# Designing an antibody Fv against acyl carrier protein

The target is acyl carrier protein from Eubacteriales: MFMFDKVKQLLVEELQIDESEITLDAELSRDLGINSIDLADLILRCEEQFNIEIPEDDANEFITVGDVVNYLESL

The starting Fv, numbered sequentially along each chain: VH: QVQLVQSGAEVKKPGASVKVSCKASGYTFAYWIIHWVRQAPGQGLEWMGRINLYDGDAKYAPRLQDRVTMTRDTSTSTVYMELSSLRSEDTAVYYCARELGLSLDYWGQGTTVTVSS VL: DVVMTQSPLSLPVTLGQPASISCKSSQSLVDSYGPTVLNWFQQRPGQSPRRLIYWVSKRDSGVPDRFSGSGSGTDFTLKISRVEAEDVGVYYCMQSRELPLTFGQGTRLEIK

Modelled complex:
Amino acid sequence: MFMFDKVKQLLVEELQIDESEITLDAELSRDLGINSIDLADLILRCEEQFNIEIPEDDANEFITVGDVVNYLESL
Amino acid sequence: QVQLVQSGAEVKKPGASVKVSCKASGYTFAYWIIHWVRQAPGQGLEWMGRINLYDGDAKYAPRLQDRVTMTRDTSTSTVYMELSSLRSEDTAVYYCARELGLSLDYWGQGTTVTVSS
Amino acid sequence: DVVMTQSPLSLPVTLGQPASISCKSSQSLVDSYGPTVLNWFQQRPGQSPRRLIYWVSKRDSGVPDRFSGSGSGTDFTLKISRVEAEDVGVYYCMQSRELPLTFGQGTRLEIK
Repeated sequence: MFMFDKVKQLLVEELQIDESEITLDAELSRDLGINSIDLADLILRCEEQFNIEIPEDDANEFITVGDVVNYLESL
Repeated sequence: QVQLVQSGAEVKKPGASVKVSCKASGYTFAYWIIHWVRQAPGQGLEWMGRINLYDGDAKYAPRLQDRVTMTRDTSTSTVYMELSSLRSEDTAVYYCARELGLSLDYWGQGTTVTVSS
Repeated sequence: DVVMTQSPLSLPVTLGQPASISCKSSQSLVDSYGPTVLNWFQQRPGQSPRRLIYWVSKRDSGVPDRFSGSGSGTDFTLKISRVEAEDVGVYYCMQSRELPLTFGQGTRLEIK
């Protein structure tokens, strides 16, 4: 499964985001309605699923779905 | 290291087309968004458009949308910008740049296109 | 389109002295969902643009701390605390909140 598909699946399953709204361009807050609590949950799920640690300073750079996907691909 | 390496300089006549390439090196090219920006001699920077490399979706500046086409080839990690019906005012250096965090963090070296009769 | 206006357009500076460049947007860049996406680029003679500052005030990696950005709403400033010879070039602000991306006209910094 490609990284974008894995992140999309997390957004749908954990945060109930409509799959049709999820594109690399989609902004987590403005377009998908993800608040700070939702973002913390997403980060924790990414850490768990990929067996990684995401420092707060790195997570603070995430604006779009593409930012998350590209970060995970860079590891 | 992220790098964007562009194709070489072009000399064209009015009415022709030019296709500039931008080759990315880096582990995660498939999920990049690439913008194209040009700079006429002695002038400022003008945004031309952008392409999503995952699905090929492109958005273009309204002034250029009838003449510009952006495509990608995922197998070669390369983005292309084609500008048709060239005019002398299209003489410029053409840059590709990567978007992350709603910003342009890496730029190619530029490709000079000269349009003269 | 969001119009970005820089001043001054030409900035002669004595080596070692401070420099300040203004950038004004035609509409507020305030975003209730995220950071204000205002960028500064440096273009040295004969080179491609290089990002200096993103999100108003964040320095890109490898950018000396003599460069700083500030501002909010429609008014933004790039400051260089002590100009060095390597700082010669053209500086551009850019908003990346909305398409089309739009740049200021550029400020040419020269050592006098």

All structures and binding effects here are computational predictions, with no experimental measurements behind them.

## Phenylalanine in place of heavy-chain Tyr31, lysine in place of heavy-chain Leu100, asparagine in place of light-chain Tyr33

In the starting design, the first reference, Tyr31 (CDR-H1) hydrogen-bonds to the target's Met3 backbone and nestles among Met3, Phe4, Leu24, Val69 and Glu73. Leu100 (CDR-H3) touches target Asp67 and Asn70, and Tyr33 (CDR-L1) target Ser29 and Arg30. What do these replacements do?

Computed binding drops sharply. Phe31 keeps the packing but loses that hydrogen bond, while Lys100 and Asn33 only graze the target. Any of these losses could contribute.

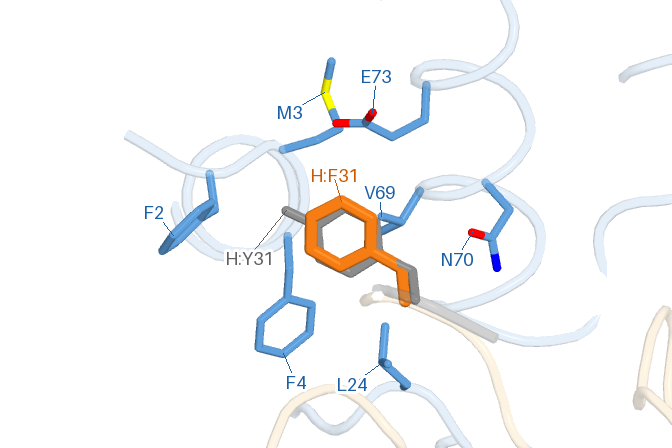
Heavy-chain Phe31 (orange) replaces tyrosine (gray) near target Met3, Phe4 and Leu24 (blue). Dashes in these pictures mark polar contacts in a single prediction; the description keeps to bonds found in a majority of the models.

## Asparagine in place of heavy-chain Leu100, tyrosine in place of heavy-chain Gly101

Leu100 lies against target Asp67 and Asn70, and Gly101 hydrogen-bonds to that aspartate through its backbone. How does CDR-H3 take the change?

The modelled interface deteriorates severely, leaving no reliable binding geometry. Tyrosine may be too bulky for this close approach.

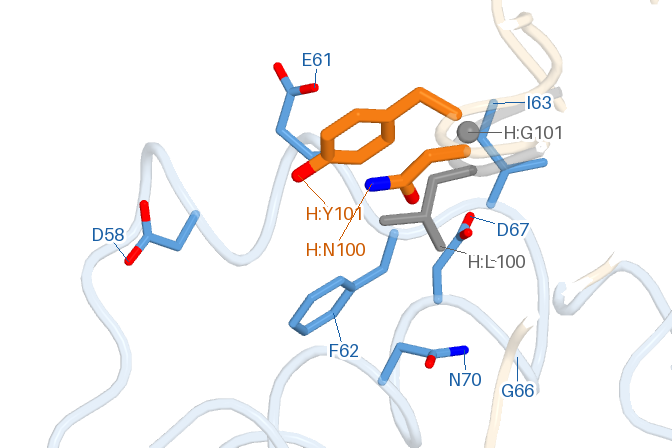
Heavy-chain Asn100 and Tyr101 are overlaid on the reference pose near target Glu61, Asp67 and Asn70.

## Histidine in place of heavy-chain Arg50, tyrosine in place of heavy-chain Leu102, glutamate in place of light-chain Trp55

Arg50 (CDR-H2) forms a salt bridge with target Asp25. Leu102 (CDR-H3) touches target Ile63, and Trp55 (CDR-L2) target Glu61 and Ile63. What follows?

Predicted affinity is far lower, and the Fv's placement becomes uncertain. Mostly neutral histidine probably forfeits the bridge, while glutamate may repel target Glu61.

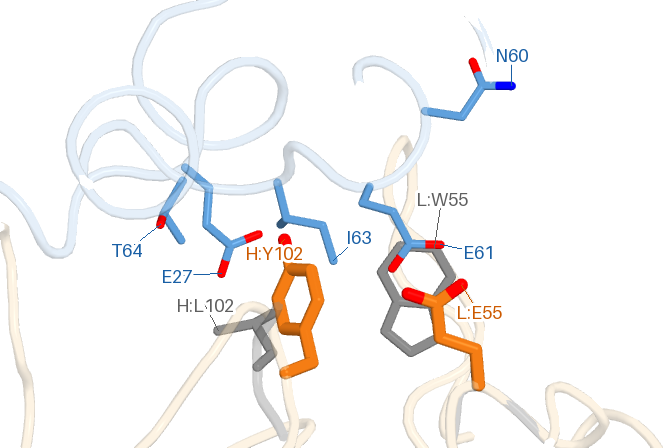
Light-chain Glu55 and heavy-chain Tyr102 are overlaid on the reference pose near target Glu61 and Ile63.

## Serine in place of heavy-chain Gly101, arginine in place of light-chain Gly34, phenylalanine in place of light-chain Val37

Gly101 bonds to target Asp67, whereas Gly34 and Val37 (CDR-L1) make no lasting contact. What do larger side chains bring?

Computed binding stays about level. Ser101 hydrogen-bonds to the target's Glu61 backbone, Phe37 meets target Ile63, and Arg34 pairs with target Glu27. Light-chain Arg97 loses its own bridge to that glutamate, perhaps offsetting the gains.

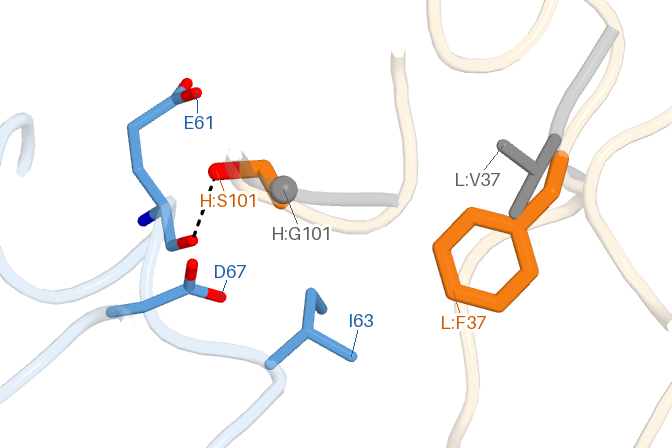
Heavy-chain Ser101 and light-chain Phe37 appear with target Glu61, Ile63 and Asp67.

## Leucine in place of heavy-chain Tyr31, isoleucine in place of heavy-chain Tyr54, arginine in place of light-chain Tyr54

Heavy-chain Tyr31 and Tyr54 (CDR-H2) cover target Phe4 and Leu24; light-chain Tyr54 (framework) hydrogen-bonds to target Glu61. What happens without these rings?

The variant is predicted to impair binding greatly, and its contacts cannot be trusted. Branched side chains may fit this patch less well than flat rings.

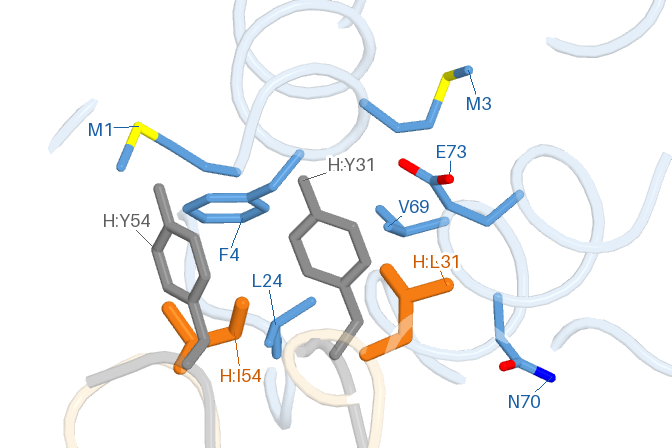
Heavy-chain Leu31 and Ile54 are shown with target Phe4 and Leu24.

## Phenylalanine in place of heavy-chain Tyr31, asparagine in place of light-chain Tyr33

Tyr31 bonds to target Met3, and Tyr33 touches target Ser29 and Arg30. How does this pair fare with heavy-chain Leu100 retained?

Computed binding falls steeply, with no dependable pose. The pair is therefore damaging without Lys100, possibly through the missing hydroxyl at 31, the missing ring at 33, or both.

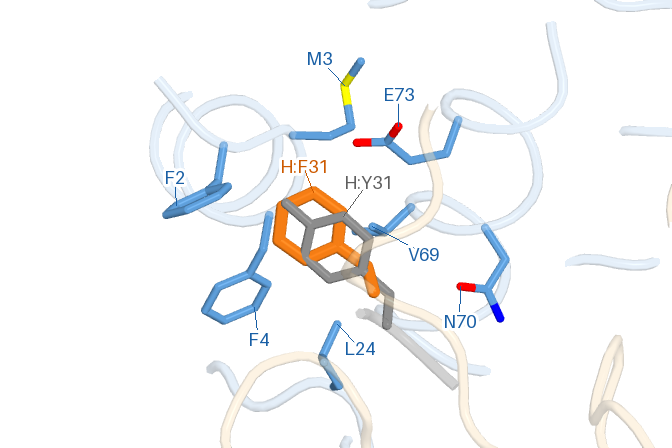
Heavy-chain Phe31 is drawn with target Met3, Phe4 and Val69.

## Glutamate in place of heavy-chain Tyr31, serine in place of light-chain Val37, asparagine in place of light-chain Arg97

Tyr31 occupies the patch around target Phe4, Val37 lacks a steady partner, and Arg97 (CDR-L3) pairs with target Glu27. Which way does binding move?

Predicted affinity is much lower, and no convincing complex emerges. Adding an acid while removing a base plausibly suits this acidic target poorly.

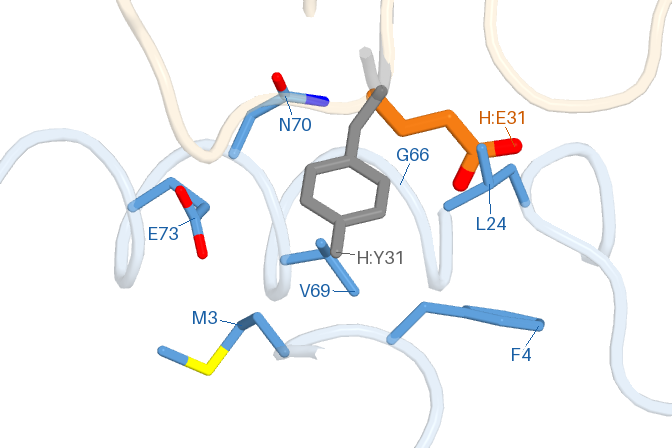
Heavy-chain Glu31 is overlaid on the reference pose near target Phe4, Val69 and Glu73.

## Lysine in place of heavy-chain Leu100, serine in place of heavy-chain Gly101, arginine in place of light-chain Gly34

Leu100 and Gly101 both contact target Asp67, while Gly34 has no regular partner. What does this combination do?

The modelled interface improves, and this variant becomes the reference. Ser101 adds a hydrogen bond to the target's Glu61 backbone, and Arg34 bridges to target Glu27 despite the target's nearby Arg30. Lys100 merely brushes target Asp67, though its charge may help. Together these apparently outweigh hydrogen bonds lost from heavy-chain Tyr31 and Trp32.

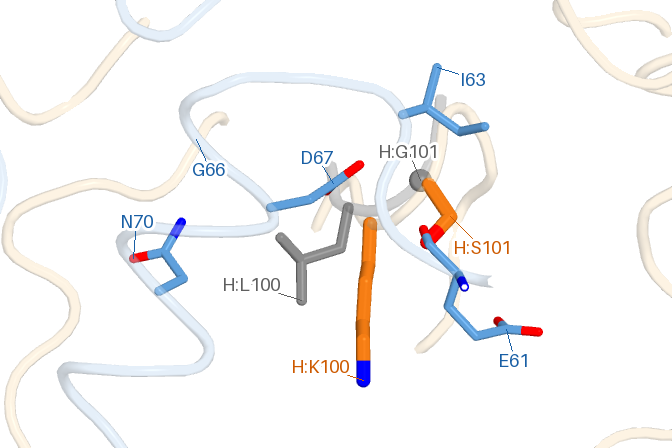
Heavy-chain Lys100 and Ser101 appear with target Glu61, Asp67 and Asn70.

## Leucine in place of both heavy-chain Tyr54 and Lys100, glycine in place of light-chain Trp55

Tyr54 rests on target Phe4 and Leu24, Lys100 skims target Asp67, and Trp55 spans target Asn60, Glu61 and Ile63. What is the effect?

Computed binding goes down. Leu54 keeps both partners and Leu100 reaches target Asn70, but Gly55 holds nothing, making the lost tryptophan the likeliest cause.

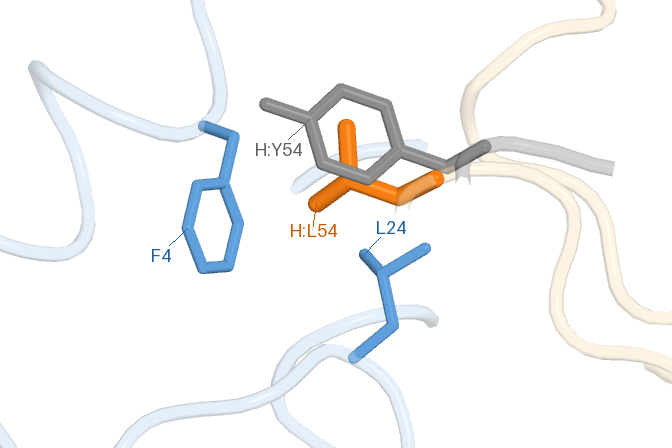
Heavy-chain Leu54 sits beside target Phe4 and Leu24.

## Phenylalanine in place of light-chain Val37, alanine in place of light-chain Asp60

Neither Val37 nor Asp60 (CDR-L2) consistently touches the target. Does replacing them matter?

Predicted affinity is higher, and both replacements join the reference. Phe37 lies against target Ile63, heavy-chain Leu102 reaches target Glu27, and heavy-chain Tyr31 regains its bond to target Met3. Added hydrophobic packing probably helps; Ala60 makes no contact but may ease long-range repulsion.

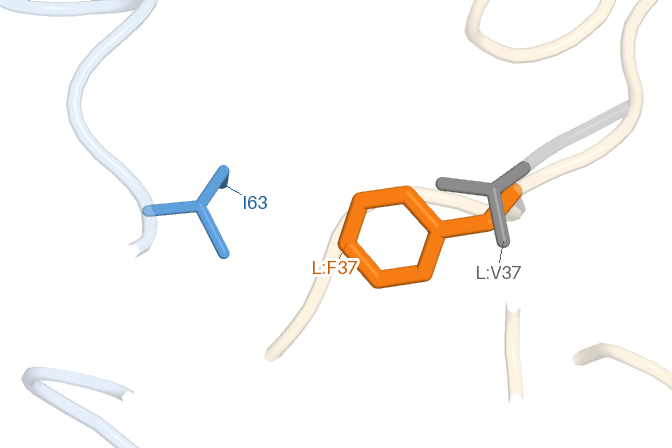
Light-chain Phe37 is shown beside target Ile63.

## Proline in place of heavy-chain Tyr54, alanine in place of light-chain Tyr33, glycine in place of light-chain Lys58

Tyr54 covers target Phe4 and Leu24, Tyr33 touches target Arg30, and Lys58 (CDR-L2) pairs with target Glu61. How do smaller residues fare?

The modelled interface deteriorates badly. Ala33 gains a backbone hydrogen bond to target Ser29, but Pro54 loses target Phe4 and Gly58 gives up the salt bridge, probably a much greater cost.

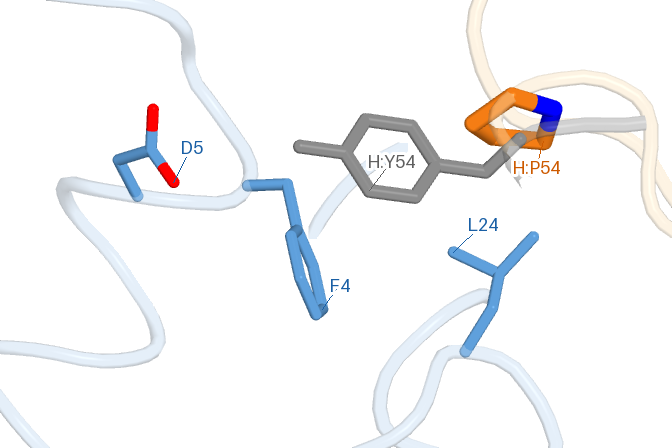
Heavy-chain Pro54 appears with target Phe4, Asp5 and Leu24.

## Serine in place of light-chain Phe37, aspartate in place of light-chain Tyr54

Phe37 meets target Ile63, and Tyr54 bonds to target Glu61. What do short polar side chains do here?

They are predicted to impair binding. Both positions lose contact, and a new bridge from heavy-chain Lys100 to target Glu61 seemingly cannot compensate. Asp54 may also repel that glutamate.

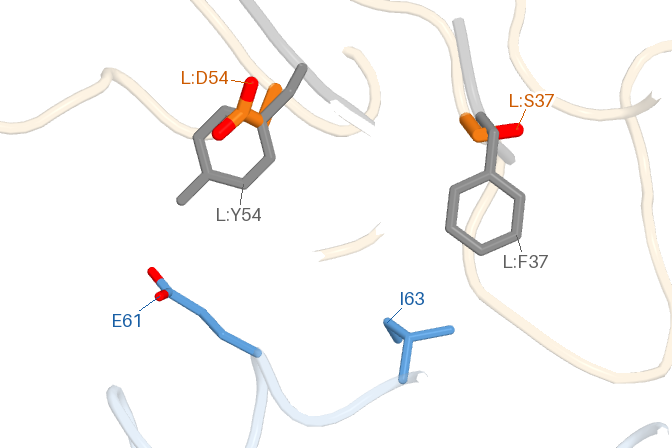
Light-chain Ser37 and Asp54 are drawn with target Glu61 and Ile63.

## Histidine in place of heavy-chain Ser101, tryptophan in place of light-chain Pro35

Ser101 bonds to the target's Glu61 backbone, and Pro35 (CDR-L1) touches target Ile63. What does extra bulk do?

Predicted affinity is lower. His101 trades that bond for packing, Trp35 keeps the same partner, and light-chain Arg34 cedes target Glu27 to light-chain Arg97. The larger rings may disturb these polar contacts.

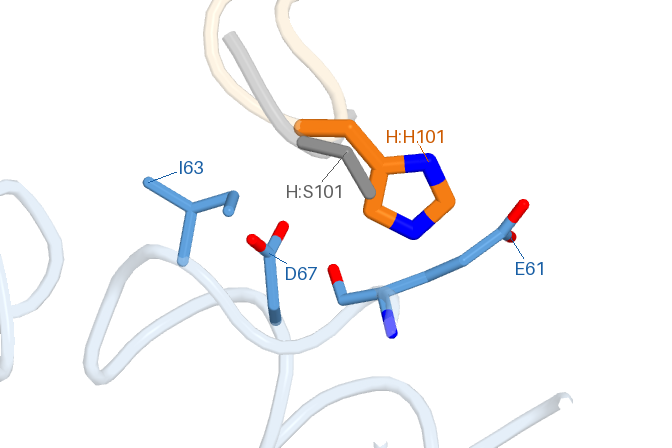
Heavy-chain His101 lies near target Glu61, Ile63 and Asp67.

## Methionine in place of heavy-chain Tyr31, glycine in place of heavy-chain Tyr54

Both tyrosines contact target Phe4 and Leu24. How do more flexible residues compare?

Computed binding plunges, and the pose shifts. Met31 touches target Met1 and Leu24, while Gly54 scarcely reaches the latter. Neither holds target Phe4, suggesting that the rings anchor this side.

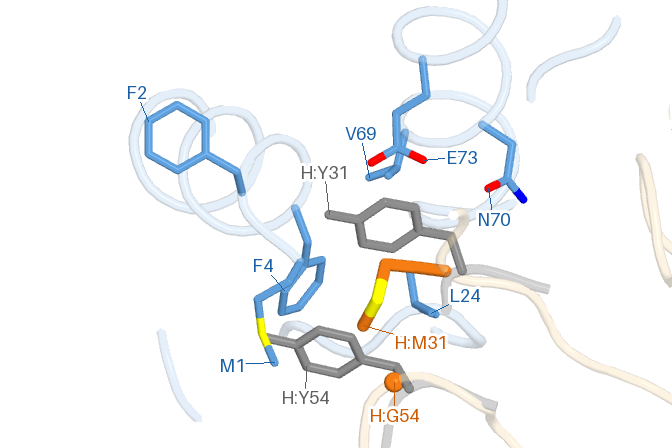
Heavy-chain Met31 and Gly54 appear with target Met1, Phe4 and Leu24.

## Isoleucine in place of heavy-chain Ala30, leucine in place of heavy-chain Ile33, threonine in place of heavy-chain Asp57

In CDR-H1, Ala30 grazes target Leu24 and Ile33 touches target Asp25, which also lies near Asp57 of CDR-H2. What results?

Computed binding goes up, making this variant the reference. Ile30 reaches target Phe2, Leu33 covers target Leu24 and Asp25, and Thr57 has no stable contact. Broader packing and less repulsion between acids could each contribute.

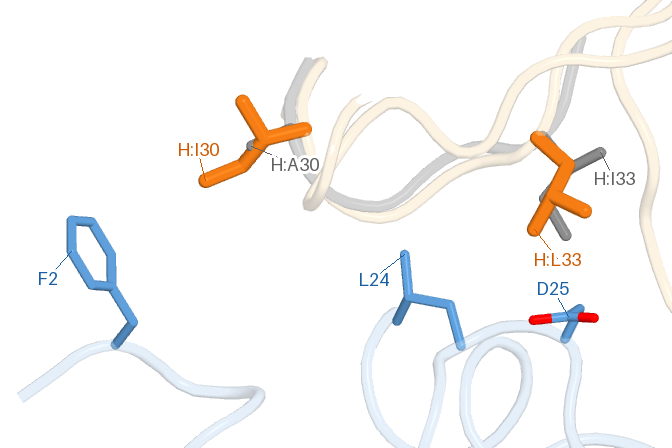
Heavy-chain Ile30 and Leu33 are shown with target Phe2, Leu24 and Asp25.

## Aspartate in place of heavy-chain Glu99, glutamine in place of heavy-chain Ser101, tyrosine in place of light-chain Lys58

Glu99 (CDR-H3) brushes target Thr64, while Ser101 and Lys58 both engage target Glu61. How does the interface respond?

The modelled interface deteriorates. Gln101 bonds to both backbone and side chain of target Glu61, but Asp99 and Tyr58 lack steady partners, and heavy-chain Thr28 loses target Glu73. The vanished Lys58 salt bridge may matter more than the added bond.

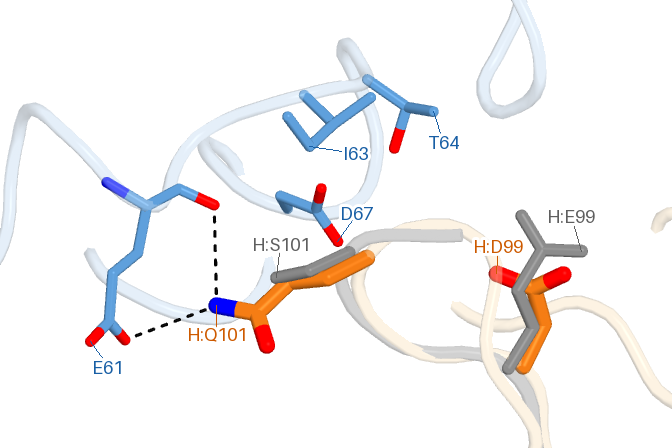
Heavy-chain Asp99 and Gln101 appear with target Glu61, Thr64 and Asp67.

## What this target wants from a binder

The best design, with far higher predicted affinity than the start: VH: QVQLVQSGAEVKKPGASVKVSCKASGYTFIYWLIHWVRQAPGQGLEWMGRINLYDGTAKYAPRLQDRVTMTRDTSTSTVYMELSSLRSEDTAVYYCAREKSLSLDYWGQGTTVTVSS VL: DVVMTQSPLSLPVTLGQPASISCKSSQSLVDSYRPTFLNWFQQRPGQSPRRLIYWVSKRASGVPDRFSGSGSGTDFTLKISRVEAEDVGVYYCMQSRELPLTFGQGTRLEIK

It carries heavy-chain Ile30, Leu33, Thr57, Lys100 and Ser101, and light-chain Arg34, Phe37 and Ala60.

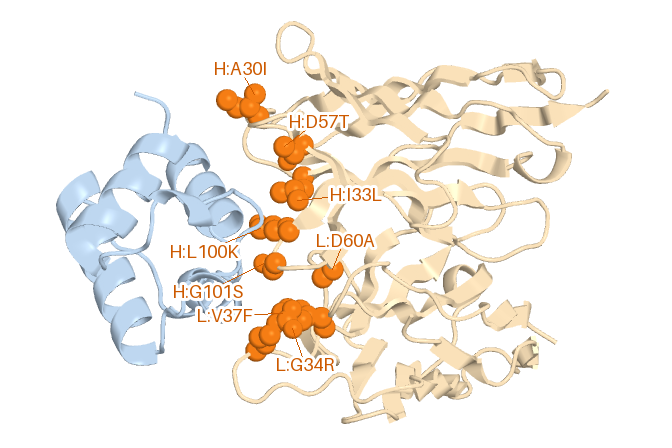
The final complex shows the target in pale blue, the binder in pale orange and the replaced side chains as orange spheres.

The predictions favor aromatic cover for two hydrophobic patches. Around target Phe4 and Leu24, that means tyrosines at heavy-chain 31 and 54, flanked by aliphatic residues at 30 and 33. Around target Ile63, it means light-chain Phe37 and Trp55.

They also favor positive or hydrogen-bonding partners for the target's acids: heavy-chain Arg50 for Asp25, light-chain Arg34 for Glu27, and light-chain Tyr54 and Lys58 for Glu61. A small serine at heavy-chain 101 links target Glu61 and Asp67.

The models argue against stripping the contacting rings, placing acids beside acids, giving up salt bridges and putting bulk at heavy-chain 101. Because the replacements come in groups, these preferences for individual positions remain inferences.